Client: What surface of the target does this antibody Fv cover?

Consultant: A helical face of an ABC transporter Uup C-terminal domain-containing protein from Gammaproteobacteria, where glutamates lie among hydrophobic side chains. All structures and binding effects here are computed, not measured.

Client: Here is the target: MHDLPQQYRSLLQEQDELDEAITALSEVLQEAGEDDEQWAERREELAWLQRQQASVLVQLSELERTLLASGLDGWEEG

The starting antibody, numbered sequentially along each chain, is: VH: EVQLVESGGGLVQPGGSLRLSCAASGFFLQYHPMHWVRQAPGKGLEWVASIKTHNGRTSYADSVKGRFTISADTSKNTAYLQMNSLRAEDTAVYYCARGSITMVPTGGALKYWGQGTLVTVSS VL: DIQMTQSPSSLSASVGDRVTITCRASQSIGNYLAWYQQKPGKAPKLLIYSASTLQSGVPSRFSGSRSGTDFTLTISSLQPEDFATYYCQQSDDSSYVATFGQGTKVEIK

Modelled complex:
Amino acid sequence: MHDLPQQYRSLLQEQDELDEAITALSEVLQEAGEDDEQWAERREELAWLQRQQASVLVQLSELERTLLASGLDGWEEG
Amino acid sequence: EVQLVESGGGLVQPGGSLRLSCAASGFFLQYHPMHWVRQAPGKGLEWVASIKTHNGRTSYADSVKGRFTISADTSKNTAYLQMNSLRAEDTAVYYCARGSITMVPTGGALKYWGQGTLVTVSS
Amino acid sequence: DIQMTQSPSSLSASVGDRVTITCRASQSIGNYLAWYQQKPGKAPKLLIYSASTLQSGVPSRFSGSRSGTDFTLTISSLQPEDFATYYCQQSDDSSYVATFGQGTKVEIK
């Protein structure tokens, strides 16, 4: 079983990368004119990225609760 | 930490086949485009193939079209390069590399690389 | 297709020198250009992306700039560890193609 803290850290990095990608693509779409031939494809990609970010945030919330529950005994010892 | 480890290289005769693997850790393959880049001895970098894992779209350099197939198995967190009909000019170190999640402005920049696996195509 | 023409193909310089390497795109690529360093026997290392953004952990003596379709990598004060080959790469993801320049070998005297 790979440890849950490693999975959590990996998902945090994925969230950071998703946020950067969404920001970058949003800027491209704002600068693009309505005549941009790739505009519809870029909008579809943005929607996909936003769905992935929502999923990652849910997974992070679930792991945070699991890790907090697992660590409560150890934290209270300190 | 992100790691990529290539394997499957070796010596093969012209016309033969090899399958290269790129085992990923520290990230989830399903979110990231993956690339193969090769370097013949003493030569520069040559892009070989890419896969956008979210929609499965692939692209290939003209020199390998029809002979090589890039794929990914997200359940094993591993990308592959199936190489068929190998030729002497395919002799190179093969790297796998990871870009960012989207290829819009910085997506094509390759931050993470494996250490490479040598493929030698020789009689 | 976009071609990346890199110059010079090699150069020799002393420790402390300012080194400039150029890369020209055959058509406009915006800021979608990356620079890599490769030492013998090792994988390439990303130095700069988006033409001028320094990758985390890369020394500040490295910088990148753009003028139209001309891109420049500058090492402000060459160090012994900077002996390497440098590559530019067109990094626009719309075609899924990663086009590399021919490389510039930097030799330290």

Round one is heavy H54→V + heavy S100→R. The histidine packs against target W48, while the serine has no steady contact. What happens?

Consultant: The modelled interaction gets much weaker, and no reliable pose emerges. Valine may cover the tryptophan less well than a ring does, but the two mutations can't be separated here.

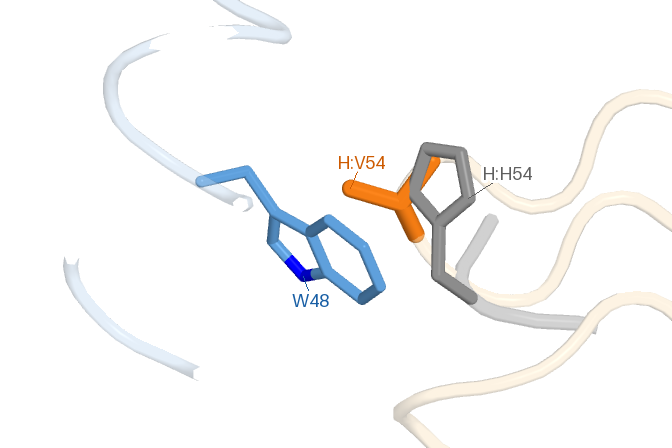
Heavy H54→V beside target W48, with old side chains gray, new ones orange and target residues blue in the close-ups. Each close-up shows one of several predicted models, with close polar atoms joined by dashes; the text goes by what most predictions agree on, which may be fewer bonds.

Client: What about heavy R98→E + light S94→R? R98 forms a salt bridge with target E17, and S94 grazes target Q38.

Consultant: That greatly weakens the modelled interaction. The pose is uncertain, but a glutamate facing E17 would plausibly replace attraction with repulsion.

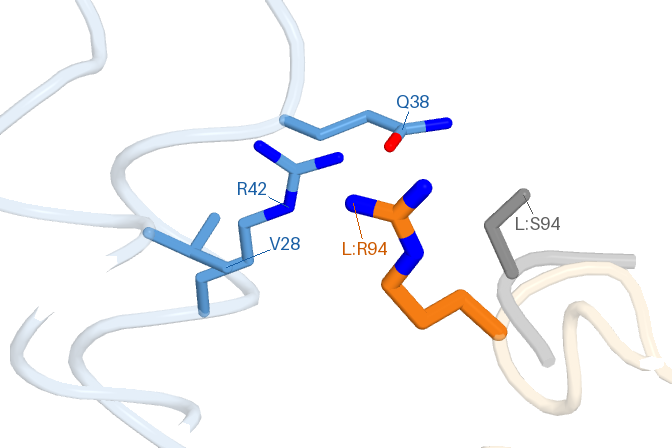
Light S94→R, overlaid on the earlier pose, with target V28, Q38 and R42.

Client: Next is heavy T102→P + heavy K111→Q. T102 touches target A21 and L49 and hydrogen-bonds to E45; K111 has no stable partner.

Consultant: The modelled interaction comes out weaker, with no dependable pose. Proline lacks threonine's hydroxyl and constrains the backbone, and either could hurt this CDR-H3 loop.

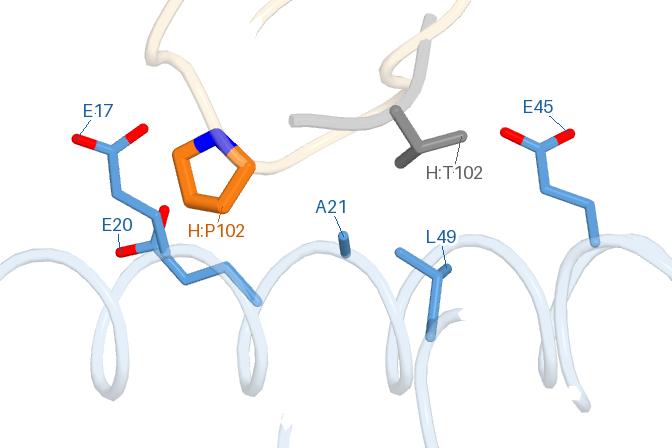
Heavy T102→P, overlaid on the earlier pose, with target A21, E45 and L49.

Client: In CDR-H1, heavy Q30 brushes target W48, and heavy H32 packs and hydrogen-bonds against target E14. How does Q30→G + H32→R fare?

Consultant: It gives a weaker modelled interaction and no clear placement. Arginine complements E14 in charge, but may be too long for the histidine's spot; glycine could also loosen the loop.

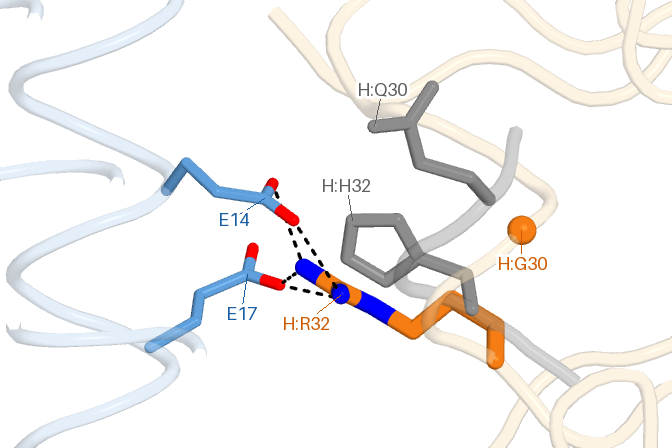
Heavy H32→R and Q30→G with target E14 and E17.

Client: And heavy Y31→M + heavy Y112→F? Y31 lies against target E14, Q52 and V56, whereas Y112 makes no lasting contact.

Consultant: The modelled interaction weakens. Without a trustworthy pose, I can only suggest that flexible methionine poorly replaces a broad ring spanning those residues.

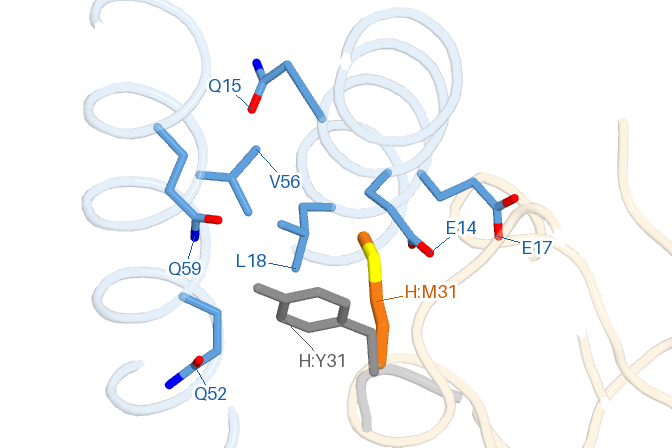
Heavy Y31→M, overlaid on the earlier pose, with target E14, Q52 and V56.

Client: Suppose that tyrosine and the unengaged serine change together, as heavy Y31→S + heavy S100→N?

Consultant: Again the modelled interaction is weaker and the pose unresolved. Both Y31 replacements remove the aromatic ring, which hints that it matters, though neither comes alone.

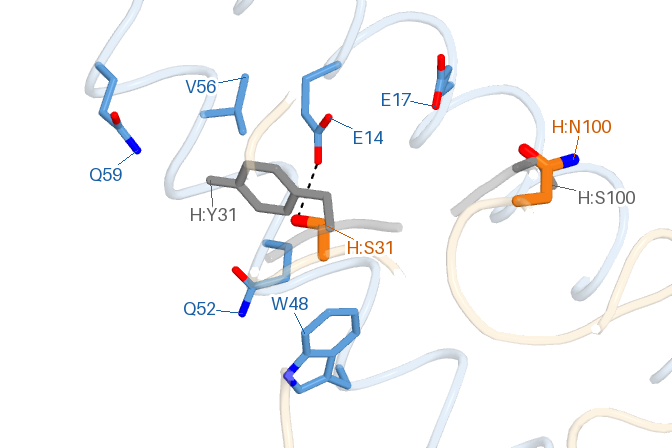
Heavy Y31→S and S100→N with target E14, E17, Q52 and V56.

Client: Heavy G26 hydrogen-bonds to target S10 through its backbone, and heavy F27 skims target S10 and E14. What does G26→L + F27→I do?

Consultant: It makes the modelled interaction weaker, with no convincing pose. Glycine permits backbone angles that leucine resists, so the loop's shape may suffer.

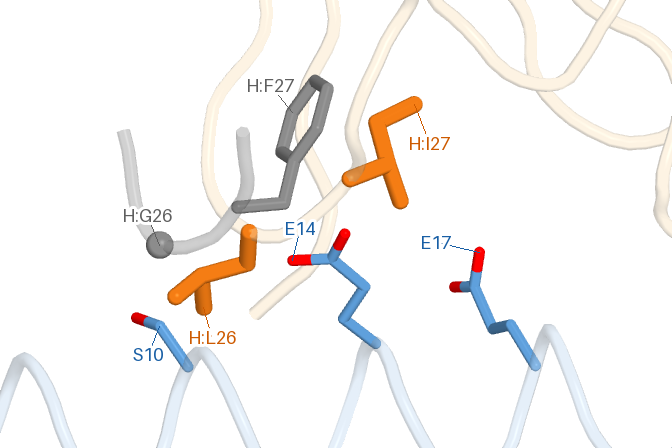
Heavy G26→L and F27→I with target S10 and E14.

Client: Now heavy F28→G + light S94→D. F28 rests on target S10, L11 and E14, with a backbone hydrogen bond to E14; S94 just reaches target Q38.

Consultant: The modelled interaction gets weaker. No pose is secure, but glycine would leave the patch under the phenyl ring uncovered.

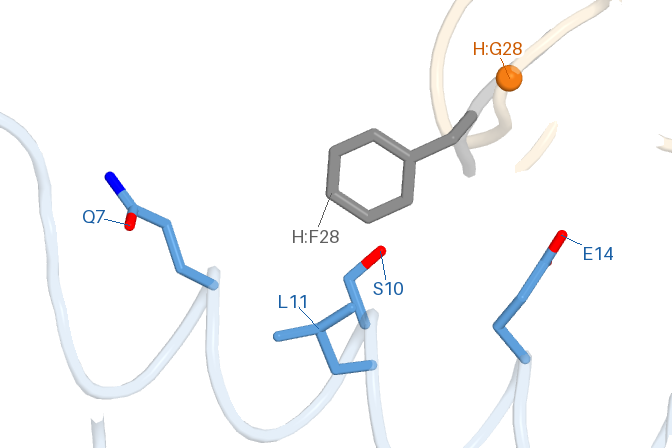
Heavy F28→G with target S10, L11 and E14.

Client: Back at the pair beside target S10, what about polar side chains, heavy G26→Q + heavy F27→H?

Consultant: These also weaken the modelled interaction and leave its geometry uncertain. Since greasy and polar replacements both fall short, I suspect the original pair supports the loop's conformation. The starting antibody remains the best design so far.

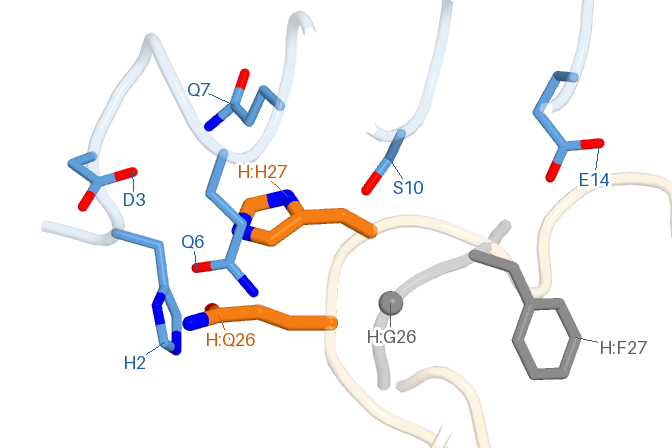
Heavy F27→H and G26→Q, overlaid on the earlier pose, with target Q7, S10 and E14.

Client: Round ten is heavy S100→R + light Y32→F. The serine has no regular partner, and the tyrosine lightly touches target V28.

Consultant: The modelled interaction gets much stronger, so both mutations carry forward. Heavy R100 forms a salt bridge with target E20, while light F32 has no steady contact. Heavy K52 gains a bridge to target E41, though heavy T102 loses its hydrogen bond to E45, among other packing changes.

Reaching an unpaired glutamate is a plausible explanation, but the arginine isn't tested alone. It also appears in round one, which casts suspicion on heavy H54→V there.

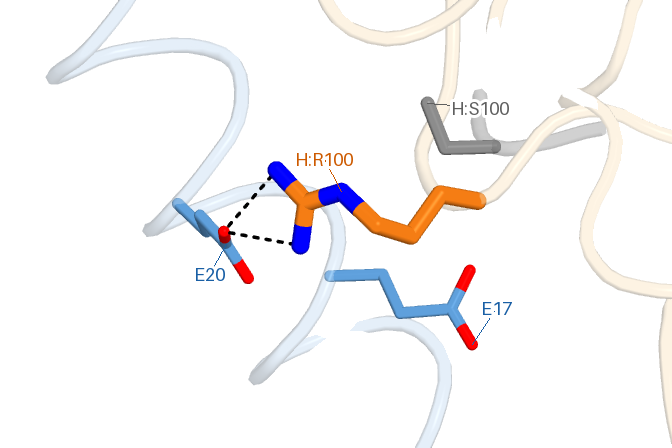
Heavy S100→R with target E17 and E20.

Client: From that design, what of heavy R98→Y + heavy R100→K? These arginines pair with target E17 and E20, respectively.

Consultant: The modelled interaction becomes far weaker, without a credible pose. Tyrosine removes one charge, and lysine keeps the other but has less reach and fewer hydrogen-bond donors. Either might disrupt the pairing.

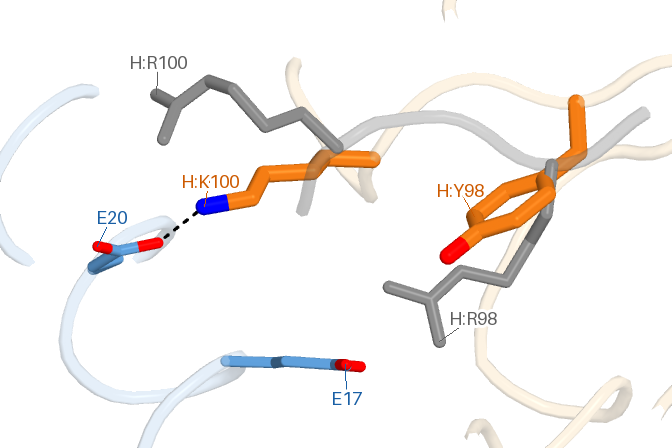
Heavy R100→K and R98→Y with target E17 and E20.

Client: How about heavy R57→Y + heavy I101→K? R57 bridges to target E41, and I101 packs along target E17 and E20.

Consultant: A much weaker modelled interaction results, with no settled pose. Losing the bridge may contribute, and despite the nearby acids, position 101 may need branched hydrophobic packing more than charge.

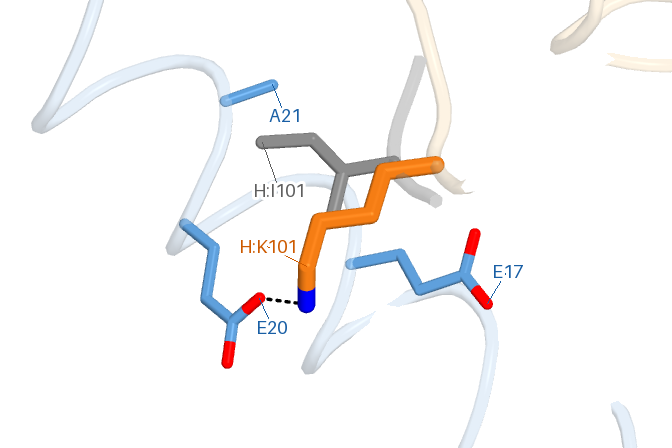
Heavy I101→K with target E17, E20 and A21.

Client: Then heavy F28→L + heavy K52→R? F28 covers target S10, L11 and E14. K52 pairs with target E41 and E45, close to the like-charged R42.

Consultant: Conservative as they look, they weaken the modelled interaction sharply, and the pose is unreliable. Leucine lacks the flat ring, and a bulkier arginine might fit badly beside target R42.

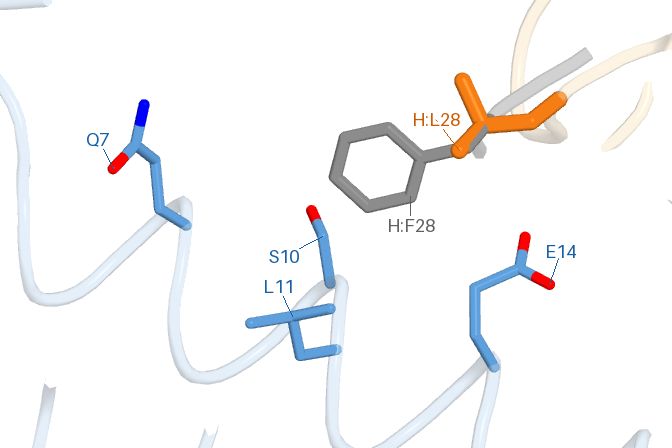
Heavy F28→L with target S10, L11 and E14.

Client: Consider heavy Q30→W + heavy R100→Y. The glutamine only glances off target W48; the arginine holds target E20.

Consultant: The modelled interaction is weaker. The pose shifts, and heavy W30 hydrogen-bonds to target Q52, but heavy Y100 finds no stable partner. Heavy K52 and R57 also lose their salt bridges. Those lost charge pairs probably outweigh the new contacts, and round ten remains the best design so far.

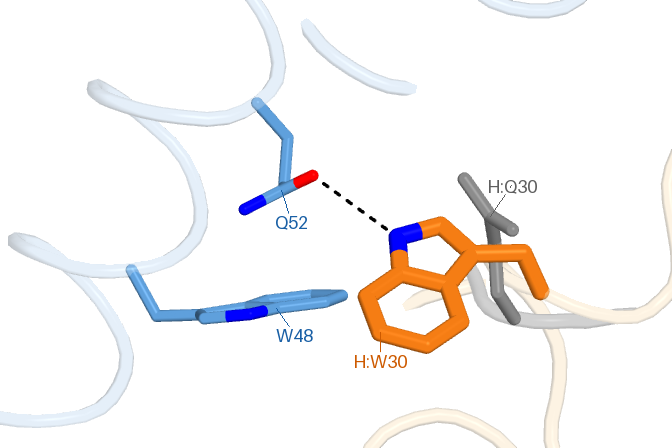
Heavy Q30→W with target W48 and Q52.

Client: What follows from heavy T53→A + heavy P105→L? T53 has no consistent contact, and P105 currently sits against target R42.

Consultant: The modelled interaction gets stronger, and both mutations are kept. In a shifted pose, heavy A53 packs on target W48 and heavy L105 on target A24 and V28. Heavy I101 and T102 regain target L18 and A21, respectively, although heavy K52 gives up E45. Better coverage of hydrophobic surface likely helps, but neither mutation can take sole credit.

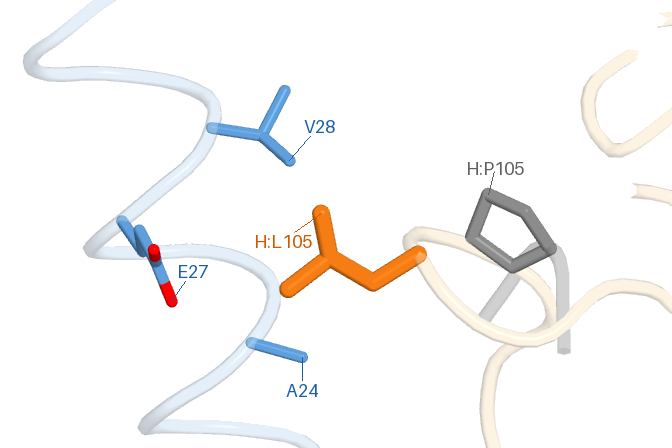
Heavy P105→L with target A24, E27 and V28, the old binder overlaid on the new pose.

Client: On that background, what about heavy N55→L + heavy T102→N? N55 scarcely meets target E41, while T102 touches target A21 and hydrogen-bonds to E45.

Consultant: The modelled interaction gets far weaker. The binder shifts, leaving heavy N102 against target L18 and heavy L55 without a steady contact. The heavy K52 bridge to target E41 disappears, as does packing by heavy A53 and H54. Like proline earlier, asparagine may be unable to match threonine's compact pairing of methyl and hydroxyl.

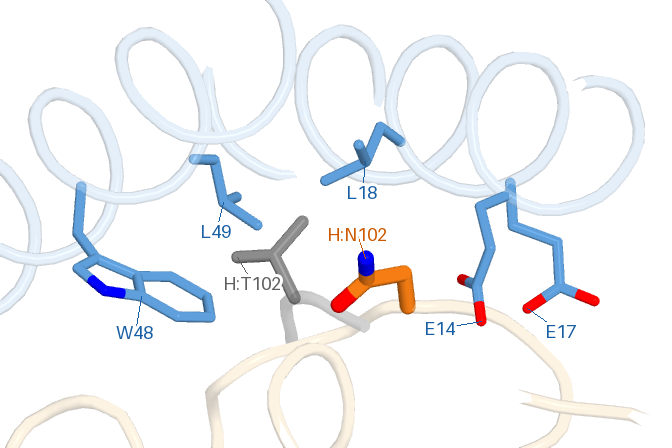
Heavy T102→N with target L18, W48 and L49, the old binder overlaid on the new pose.

Client: Which design is best overall?

Consultant: Round fifteen's, carrying heavy T53→A + heavy S100→R + heavy P105→L + light Y32→F. Its modelled interaction is much stronger than the starting one, and its predicted interface is confident.

Its sequence is: VH: EVQLVESGGGLVQPGGSLRLSCAASGFFLQYHPMHWVRQAPGKGLEWVASIKAHNGRTSYADSVKGRFTISADTSKNTAYLQMNSLRAEDTAVYYCARGRITMVLTGGALKYWGQGTLVTVSS VL: DIQMTQSPSSLSASVGDRVTITCRASQSIGNFLAWYQQKPGKAPKLLIYSASTLQSGVPSRFSGSRSGTDFTLTISSLQPEDFATYYCQQSDDSSYVATFGQGTKVEIK

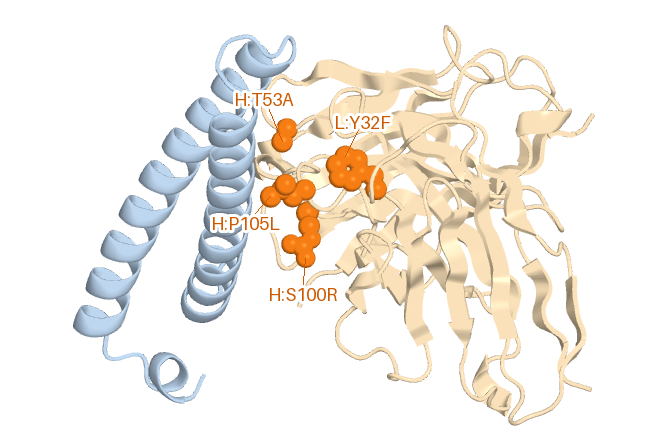
The whole final complex, with the target pale blue, the binder pale orange and side chains that differ from the start as orange spheres.

Client: So what does this target want from a binder?

Consultant: The predictions favor positive charges placed at particular glutamates: heavy R98 at target E17, R100 at E20 and K52 at E41. Light D93 complements target R42.

They also favor close packing. Aromatic heavy F28, Y31 and H32 surround target E14, while small heavy A53 and the H54 ring meet target W48. Branched hydrophobic heavy I101, V104 and L105 cover the helix from target L18 to V28, and heavy T102 combines packing on A21 with a hydrogen bond to E45.

They argue against removing those rings or salt bridges, replacing heavy T102 or the G26 and F27 pair, and adding positive charge just because an acid is near. Since every mutation comes with a partner, each preference for a single position remains an inference.